The target was Excinuclease ABC from Candidatus Pelagibacterales.

Target sequence: MHFVYLLISSGTKPNTYVGYTNDLFKRVTAHNSGKGAKYTRGRHWILAYYEIFKSKNLALKREHALKKNYKLRKSIKDNYLINL

Starting antibody Fv, with each chain numbered sequentially: VH: EVQLQESGPSLVKPSQTLSLTCSVTGDFLRIFHWSWIRKFPGNKLEYMGYISYGGRTKYHPSLKSRISITRDTSKNQYYLQLNSVTTEDTATYYCASYGGEVWGAGTTVTVSS VL: DIVLTQSPATLSVTPGDSVSLSCRASQSVGQALHWYQQKSHESPRLLIKYAMMPASGIPSRFSGSGSGTDFTLSINSVETEDFGMYFCQQAYSRTITFGGGTKLEIK

However plausible they look, the structures and binding effects described here were computed, never measured.

Round 1 tried light-chain p.Gln31Arg/p.Tyr50Gln/p.Ser93Tyr, which ranked far worse than the start. Light-chain Tyr50 had rested against target Tyr49, Leu72, Ser75, Ile76 and Asn79, while light-chain Gln31 hydrogen-bonded to target Ser75. The variant could not be placed reliably, so losing the aromatic ring was only a suspected cause. The start remained the working design.

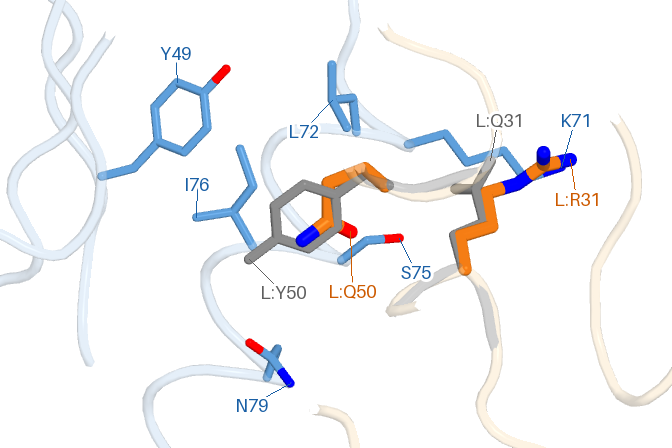
Light-chain p.Gln31Arg/p.Tyr50Gln overlaid on the earlier pose near target Tyr49, Ser75 and Asn79, with old side chains gray, new ones orange and target residues blue. The close-ups each come from a single predicted structure, whose polar contacts are dashed; the description keeps to bonds found in a majority of the models.

In round 2, light-chain p.Gln31Asn/p.Ala32Tyr/p.Ala55Met/p.Ala91Thr ranked better and became the working design. Where alanine had only grazed target Asn79, the new tyrosine lay along target Ser75, Asn79 and Ile82. The threonine added a hydrogen bond to target Asn79, the methionine reached target Glu51, and the asparagine preserved the bond to target Ser75. Filling the space around the alanines probably outweighed light-chain Tyr50 losing its own bond to target Asn79.

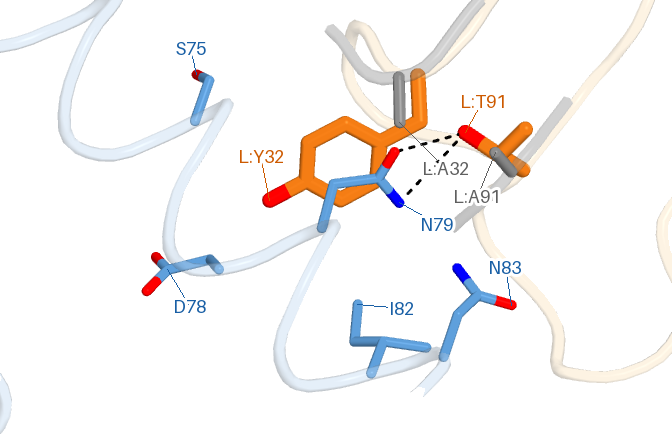
Light-chain p.Ala32Tyr/p.Ala91Thr beside target Ser75, Asn79, Ile82 and Asn83.

Round 3, heavy-chain p.Arg30Ile/p.Ile31Ser/p.His33Phe/p.Tyr50Trp, was predicted to be strongly deleterious. Heavy-chain Arg30 and Ile31 had together covered target Leu24 and Phe25, a greasy patch ill suited to serine. Phenylalanine also could not reproduce the hydrogen bond from heavy-chain His33 to target Tyr80. Either loss might have mattered, but no dependable structure emerged.

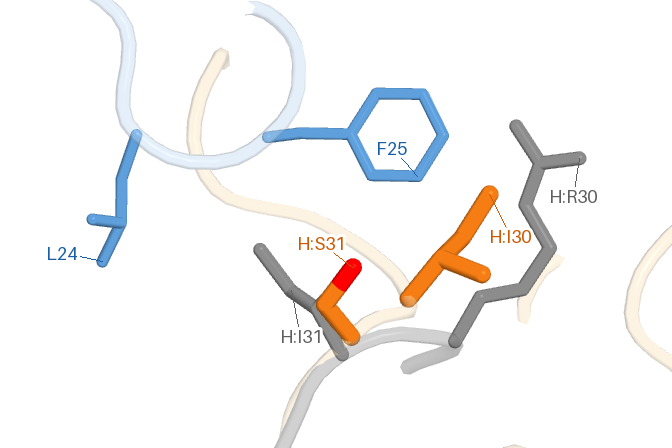
Heavy-chain p.Arg30Ile/p.Ile31Ser with target Leu24 and Phe25.

With heavy-chain p.Tyr98Trp and light-chain p.Tyr92Gly in round 4, the modelled interaction got stronger. Heavy-chain Tyr98, in CDR-H3, had leaned on target Asn83; the broader tryptophan reached target Tyr80 too. Light-chain position 92 only brushed the target before and after. The added aromatic coverage was a plausible explanation, though never tested alone. Both edits were kept.

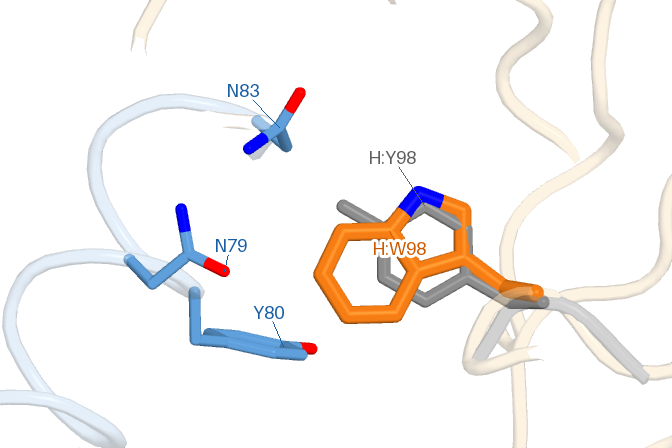
Heavy-chain p.Tyr98Trp near target Asn79, Tyr80 and Asn83.

Round 5 combined heavy-chain p.Arg30Pro/p.Phe32Ala with light-chain p.Asn31Asp/p.Met53Leu and was predicted to be neutral. The alanine gave up most of phenylalanine's contact with target Leu47 and Tyr50, while the proline picked up target Phe25. The aspartate still bonded to target Ser75, and the leucine traded target Tyr49 for Arg62. Gains and losses may have cancelled, and the working design stood.

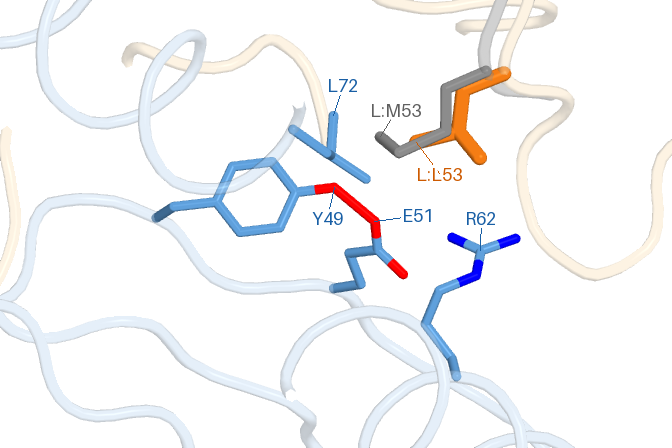
Light-chain p.Met53Leu among target Tyr49, Arg62 and Leu72.

Heavy-chain p.Ile31Thr and light-chain p.Tyr32Ser, in round 6, ranked worse. The isoleucine had spanned target Leu24, Phe25 and Leu47, whereas threonine held only Leu24. The serine hydrogen-bonded to target Asn79 but lacked tyrosine's reach along that helix. A new polar bond apparently could not repay the loss of nonpolar contact.

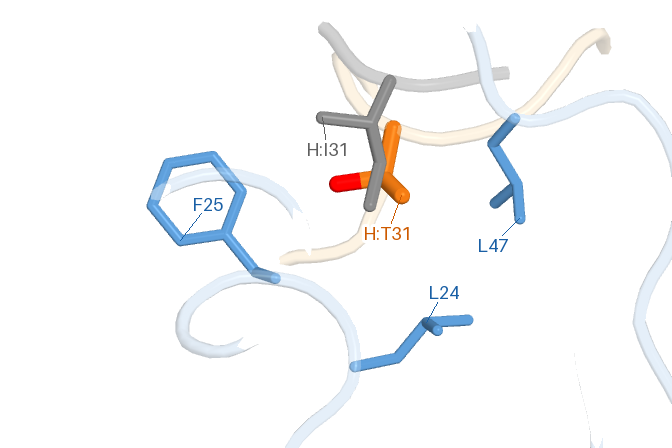
Heavy-chain p.Ile31Thr facing target Leu24, Phe25 and Leu47.

Round 7 paired heavy-chain p.Ile31Thr with light-chain p.Tyr32Asp and ranked far worse than the working design. The threonine again held only target Leu24, the aspartate met just target Asn79, and light-chain Asn31 lost its bond to target Ser75. Only aspartate versus serine distinguished this variant from the previous one, suggesting an extra cost for drawing a charge out of water without a partner.

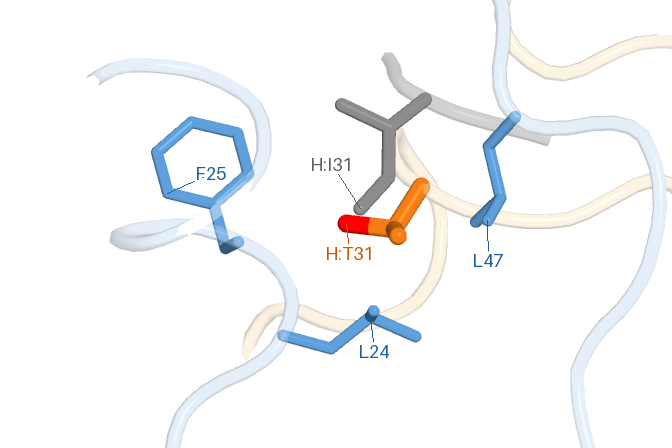
Target Leu24, Phe25 and Leu47 around heavy-chain p.Ile31Thr.

In round 8, heavy-chain p.Phe32Val with light-chain p.Met53Leu/p.Ile96Trp was predicted to stabilize the complex. In CDR-L3, isoleucine had scarcely reached target Asn83; tryptophan, offering a flat ring and an NH donor, both pressed against it and hydrogen-bonded to it. The valine retained target Tyr50 but released Leu47, and heavy-chain Lys58 gained a bond to the backbone of target Leu84. The leucine had also appeared in neutral round 5, making tryptophan a likelier, though unproven, contributor. All three edits were carried forward.

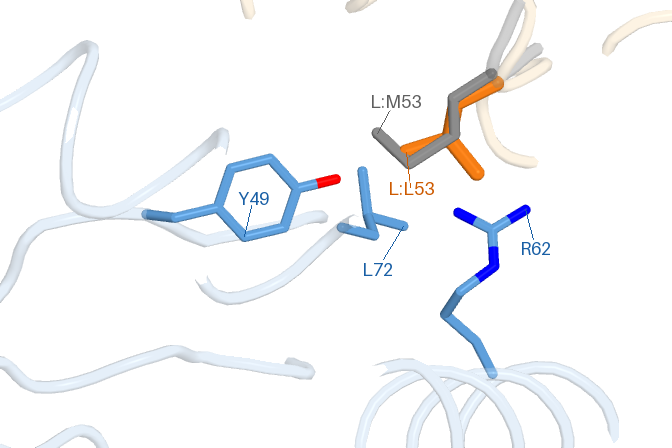
Light-chain p.Met53Leu beside target Tyr49, Arg62 and Leu72.

Round 9 brought heavy-chain p.Asp27Glu and light-chain p.Tyr32Trp/p.Ser56Asp, and the modelled interaction got much weaker. The antibody shifted, with the tryptophan meeting target Ile76 but missing Ile82. Light-chain position 56 exchanged target Glu51 and Phe53 for the backbone of Lys54, and the glutamate found no lasting partner. A bulkier ring, or a negative charge near target Glu51, may have displaced the binder.

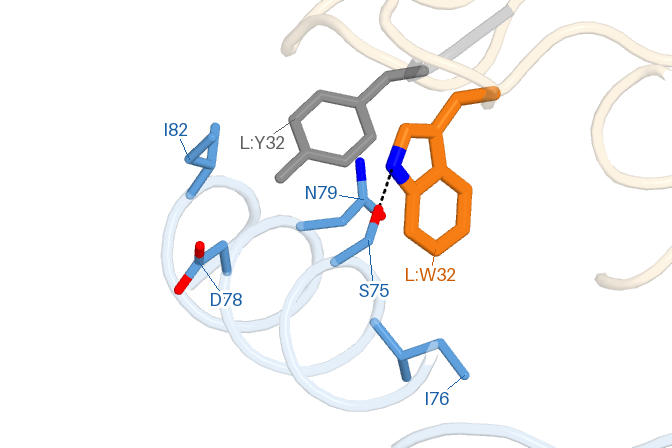
Light-chain p.Tyr32Trp with target Ser75, Ile76, Asn79 and Ile82.

Heavy-chain p.Asp27Gln/p.Tyr50Glu plus light-chain p.Tyr32Arg/p.Ser56Arg made the round 10 variant far less likely to bind, by the model. Heavy-chain Tyr50 had bonded to the backbone of target Asn83, and light-chain Tyr32 had lain along the same helix. Swapping both rings for charges plausibly undermined that hold, although the new arrangement was too uncertain to interpret.

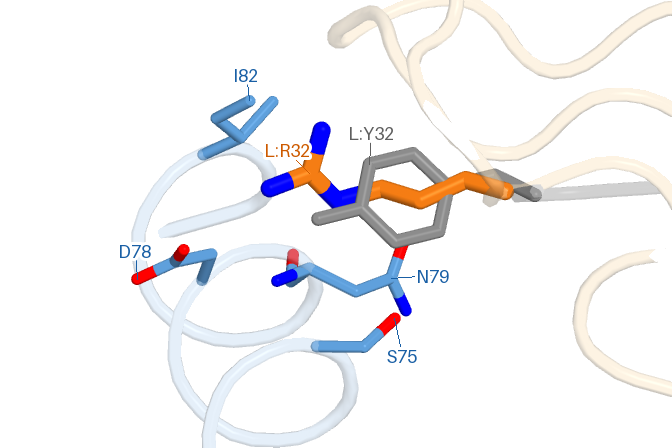
Light-chain p.Tyr32Arg near target Ser75, Asp78, Asn79 and Ile82.

Round 11, heavy-chain p.Tyr53Ile with light-chain p.Asn31Lys/p.Ser56Gln, was predicted to destabilize the complex. The lysine lost asparagine's hydrogen bond to target Ser75. The glutamine stayed against target Phe53 but dropped the backbone-mediated bond to target Glu51, and the isoleucine lost a faint contact with target Ile46. Short polar residues seemed better fitted to these light-chain sites.

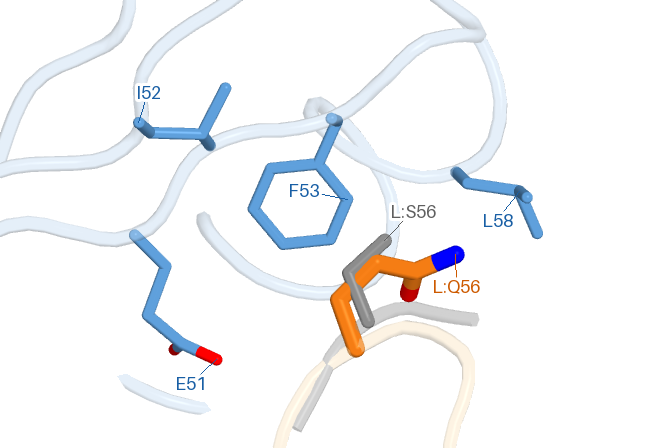
Light-chain p.Ser56Gln alongside target Glu51, Ile52 and Phe53.

For round 12, heavy-chain p.Glu101Arg and light-chain p.Tyr32Arg ranked far worse. The first edit reversed the charge of a CDR-H3 residue that had hydrogen-bonded to target Tyr50. The second again removed the ring covering target Ser75, Asn79 and Ile82. The model gave no trustworthy placement, and either edit could have been responsible.

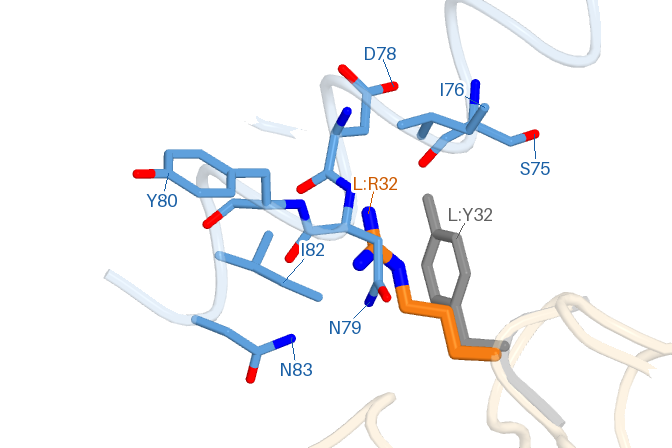
Light-chain p.Tyr32Arg superimposed on the earlier pose, with target Ser75, Asn79 and Ile82.

Round 13 introduced heavy-chain p.Phe28Leu and light-chain p.Gly30Lys, a pair predicted to be beneficial. In CDR-H1, phenylalanine had touched target Phe3, Leu24 and Tyr50, while leucine kept only Leu24. Light-chain position 30 made no persistent contact either way. The contacts did not explain the gain, but both edits entered the working design.

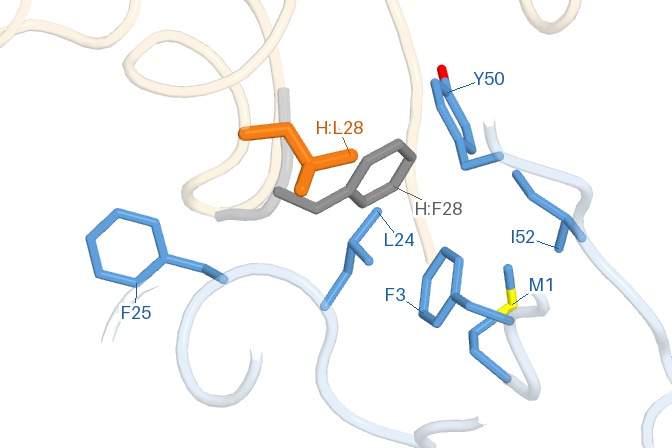
Heavy-chain p.Phe28Leu among target Phe3, Leu24 and Tyr50.

After heavy-chain p.Asp27Leu/p.Val32Ile and light-chain p.Tyr50Asp in round 14, the modelled interaction became far weaker. The light-chain tyrosine had nestled against target Tyr49, Leu72, Ile76 and Asn79; aspartate instead sat near the similarly charged target Glu51, and the antibody moved. The leucine reached target Met1, and the isoleucine added target Phe3 and Ile52. Those gains apparently could not offset the repulsion and the missing ring.

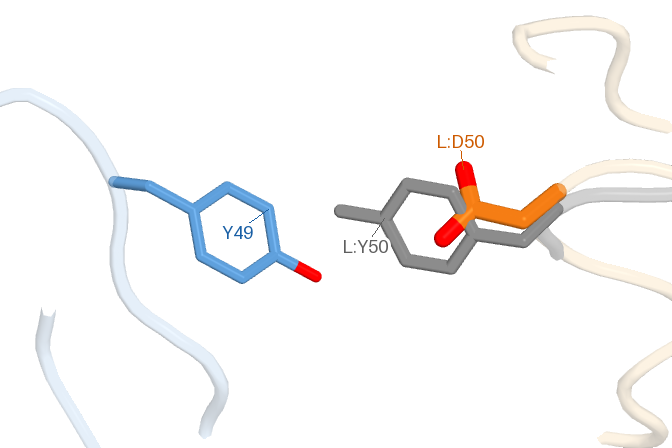
Light-chain p.Tyr50Asp near target Tyr49, with the old binder overlaid on the new pose.

Round 15 tried heavy-chain p.Leu28Val/p.Ile31Glu with light-chain p.Tyr50Ile, which was predicted to destabilize the complex severely. Heavy-chain Ile31 had covered target Leu24, Phe25 and Val28, an unwelcoming surface for a carboxylate. The other edits shortened a side chain touching target Leu24 and removed the light-chain ring. With no reliable structure, these remained possible causes only.

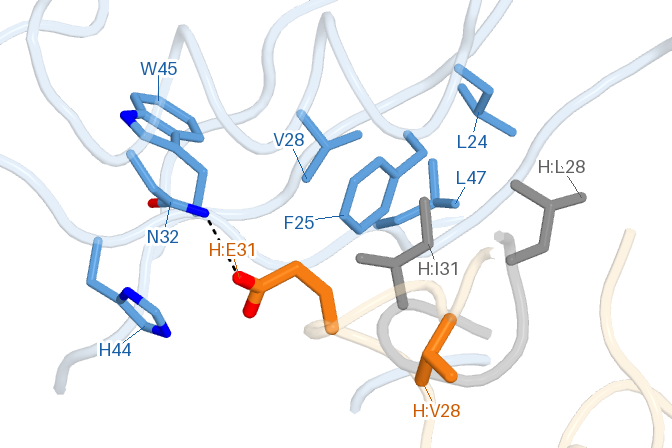
Heavy-chain p.Leu28Val/p.Ile31Glu with target Leu24, Phe25 and Val28.

The best design overall came from round 13 and held the edits of rounds 2, 4, 8 and 13. It ranked far better than the start, and its interface was predicted with confidence.

Final sequence: VH: EVQLQESGPSLVKPSQTLSLTCSVTGDLLRIVHWSWIRKFPGNKLEYMGYISYGGRTKYHPSLKSRISITRDTSKNQYYLQLNSVTTEDTATYYCASWGGEVWGAGTTVTVSS VL: DIVLTQSPATLSVTPGDSVSLSCRASQSVKNYLHWYQQKSHESPRLLIKYAMLPMSGIPSRFSGSGSGTDFTLSINSVETEDFGMYFCQQTGSRTWTFGGGTKLEIK

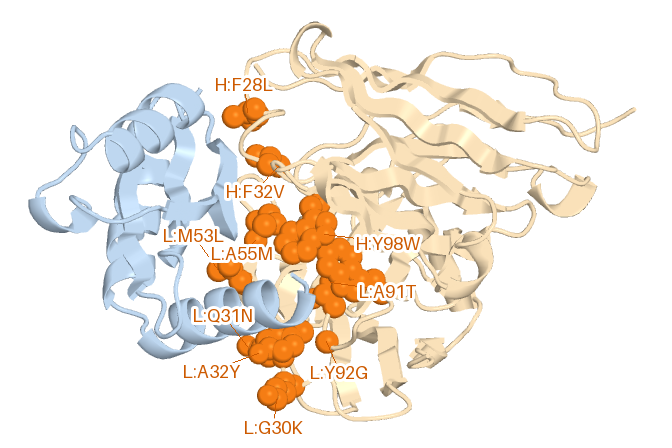
The whole final complex, with the target pale blue, the binder pale orange and side chains that differ from the start as orange spheres.

The predictions favored aromatic coverage of the target's helical stretch from Leu72 to Asn83: tyrosines at light-chain 32 and 50, and tryptophans at light-chain 96 and heavy-chain 98. Hydrogen bonds accompanied these rings, from light-chain Asn31 and Thr91 and from heavy-chain His33 and Tyr50. The target patch of Leu24, Phe25 and Val28 suited aliphatic side chains, as in heavy-chain Leu28 and Ile31, while small light-chain Ser56 fitted beside target Glu51 and Phe53.

Because edits came in groups, these preferences were inferences. The predictions argued against shrinking or charging either light-chain tyrosine, making heavy-chain 31 polar, reversing the charge of heavy-chain Glu101, and putting long side chains at light-chain 31 or 56.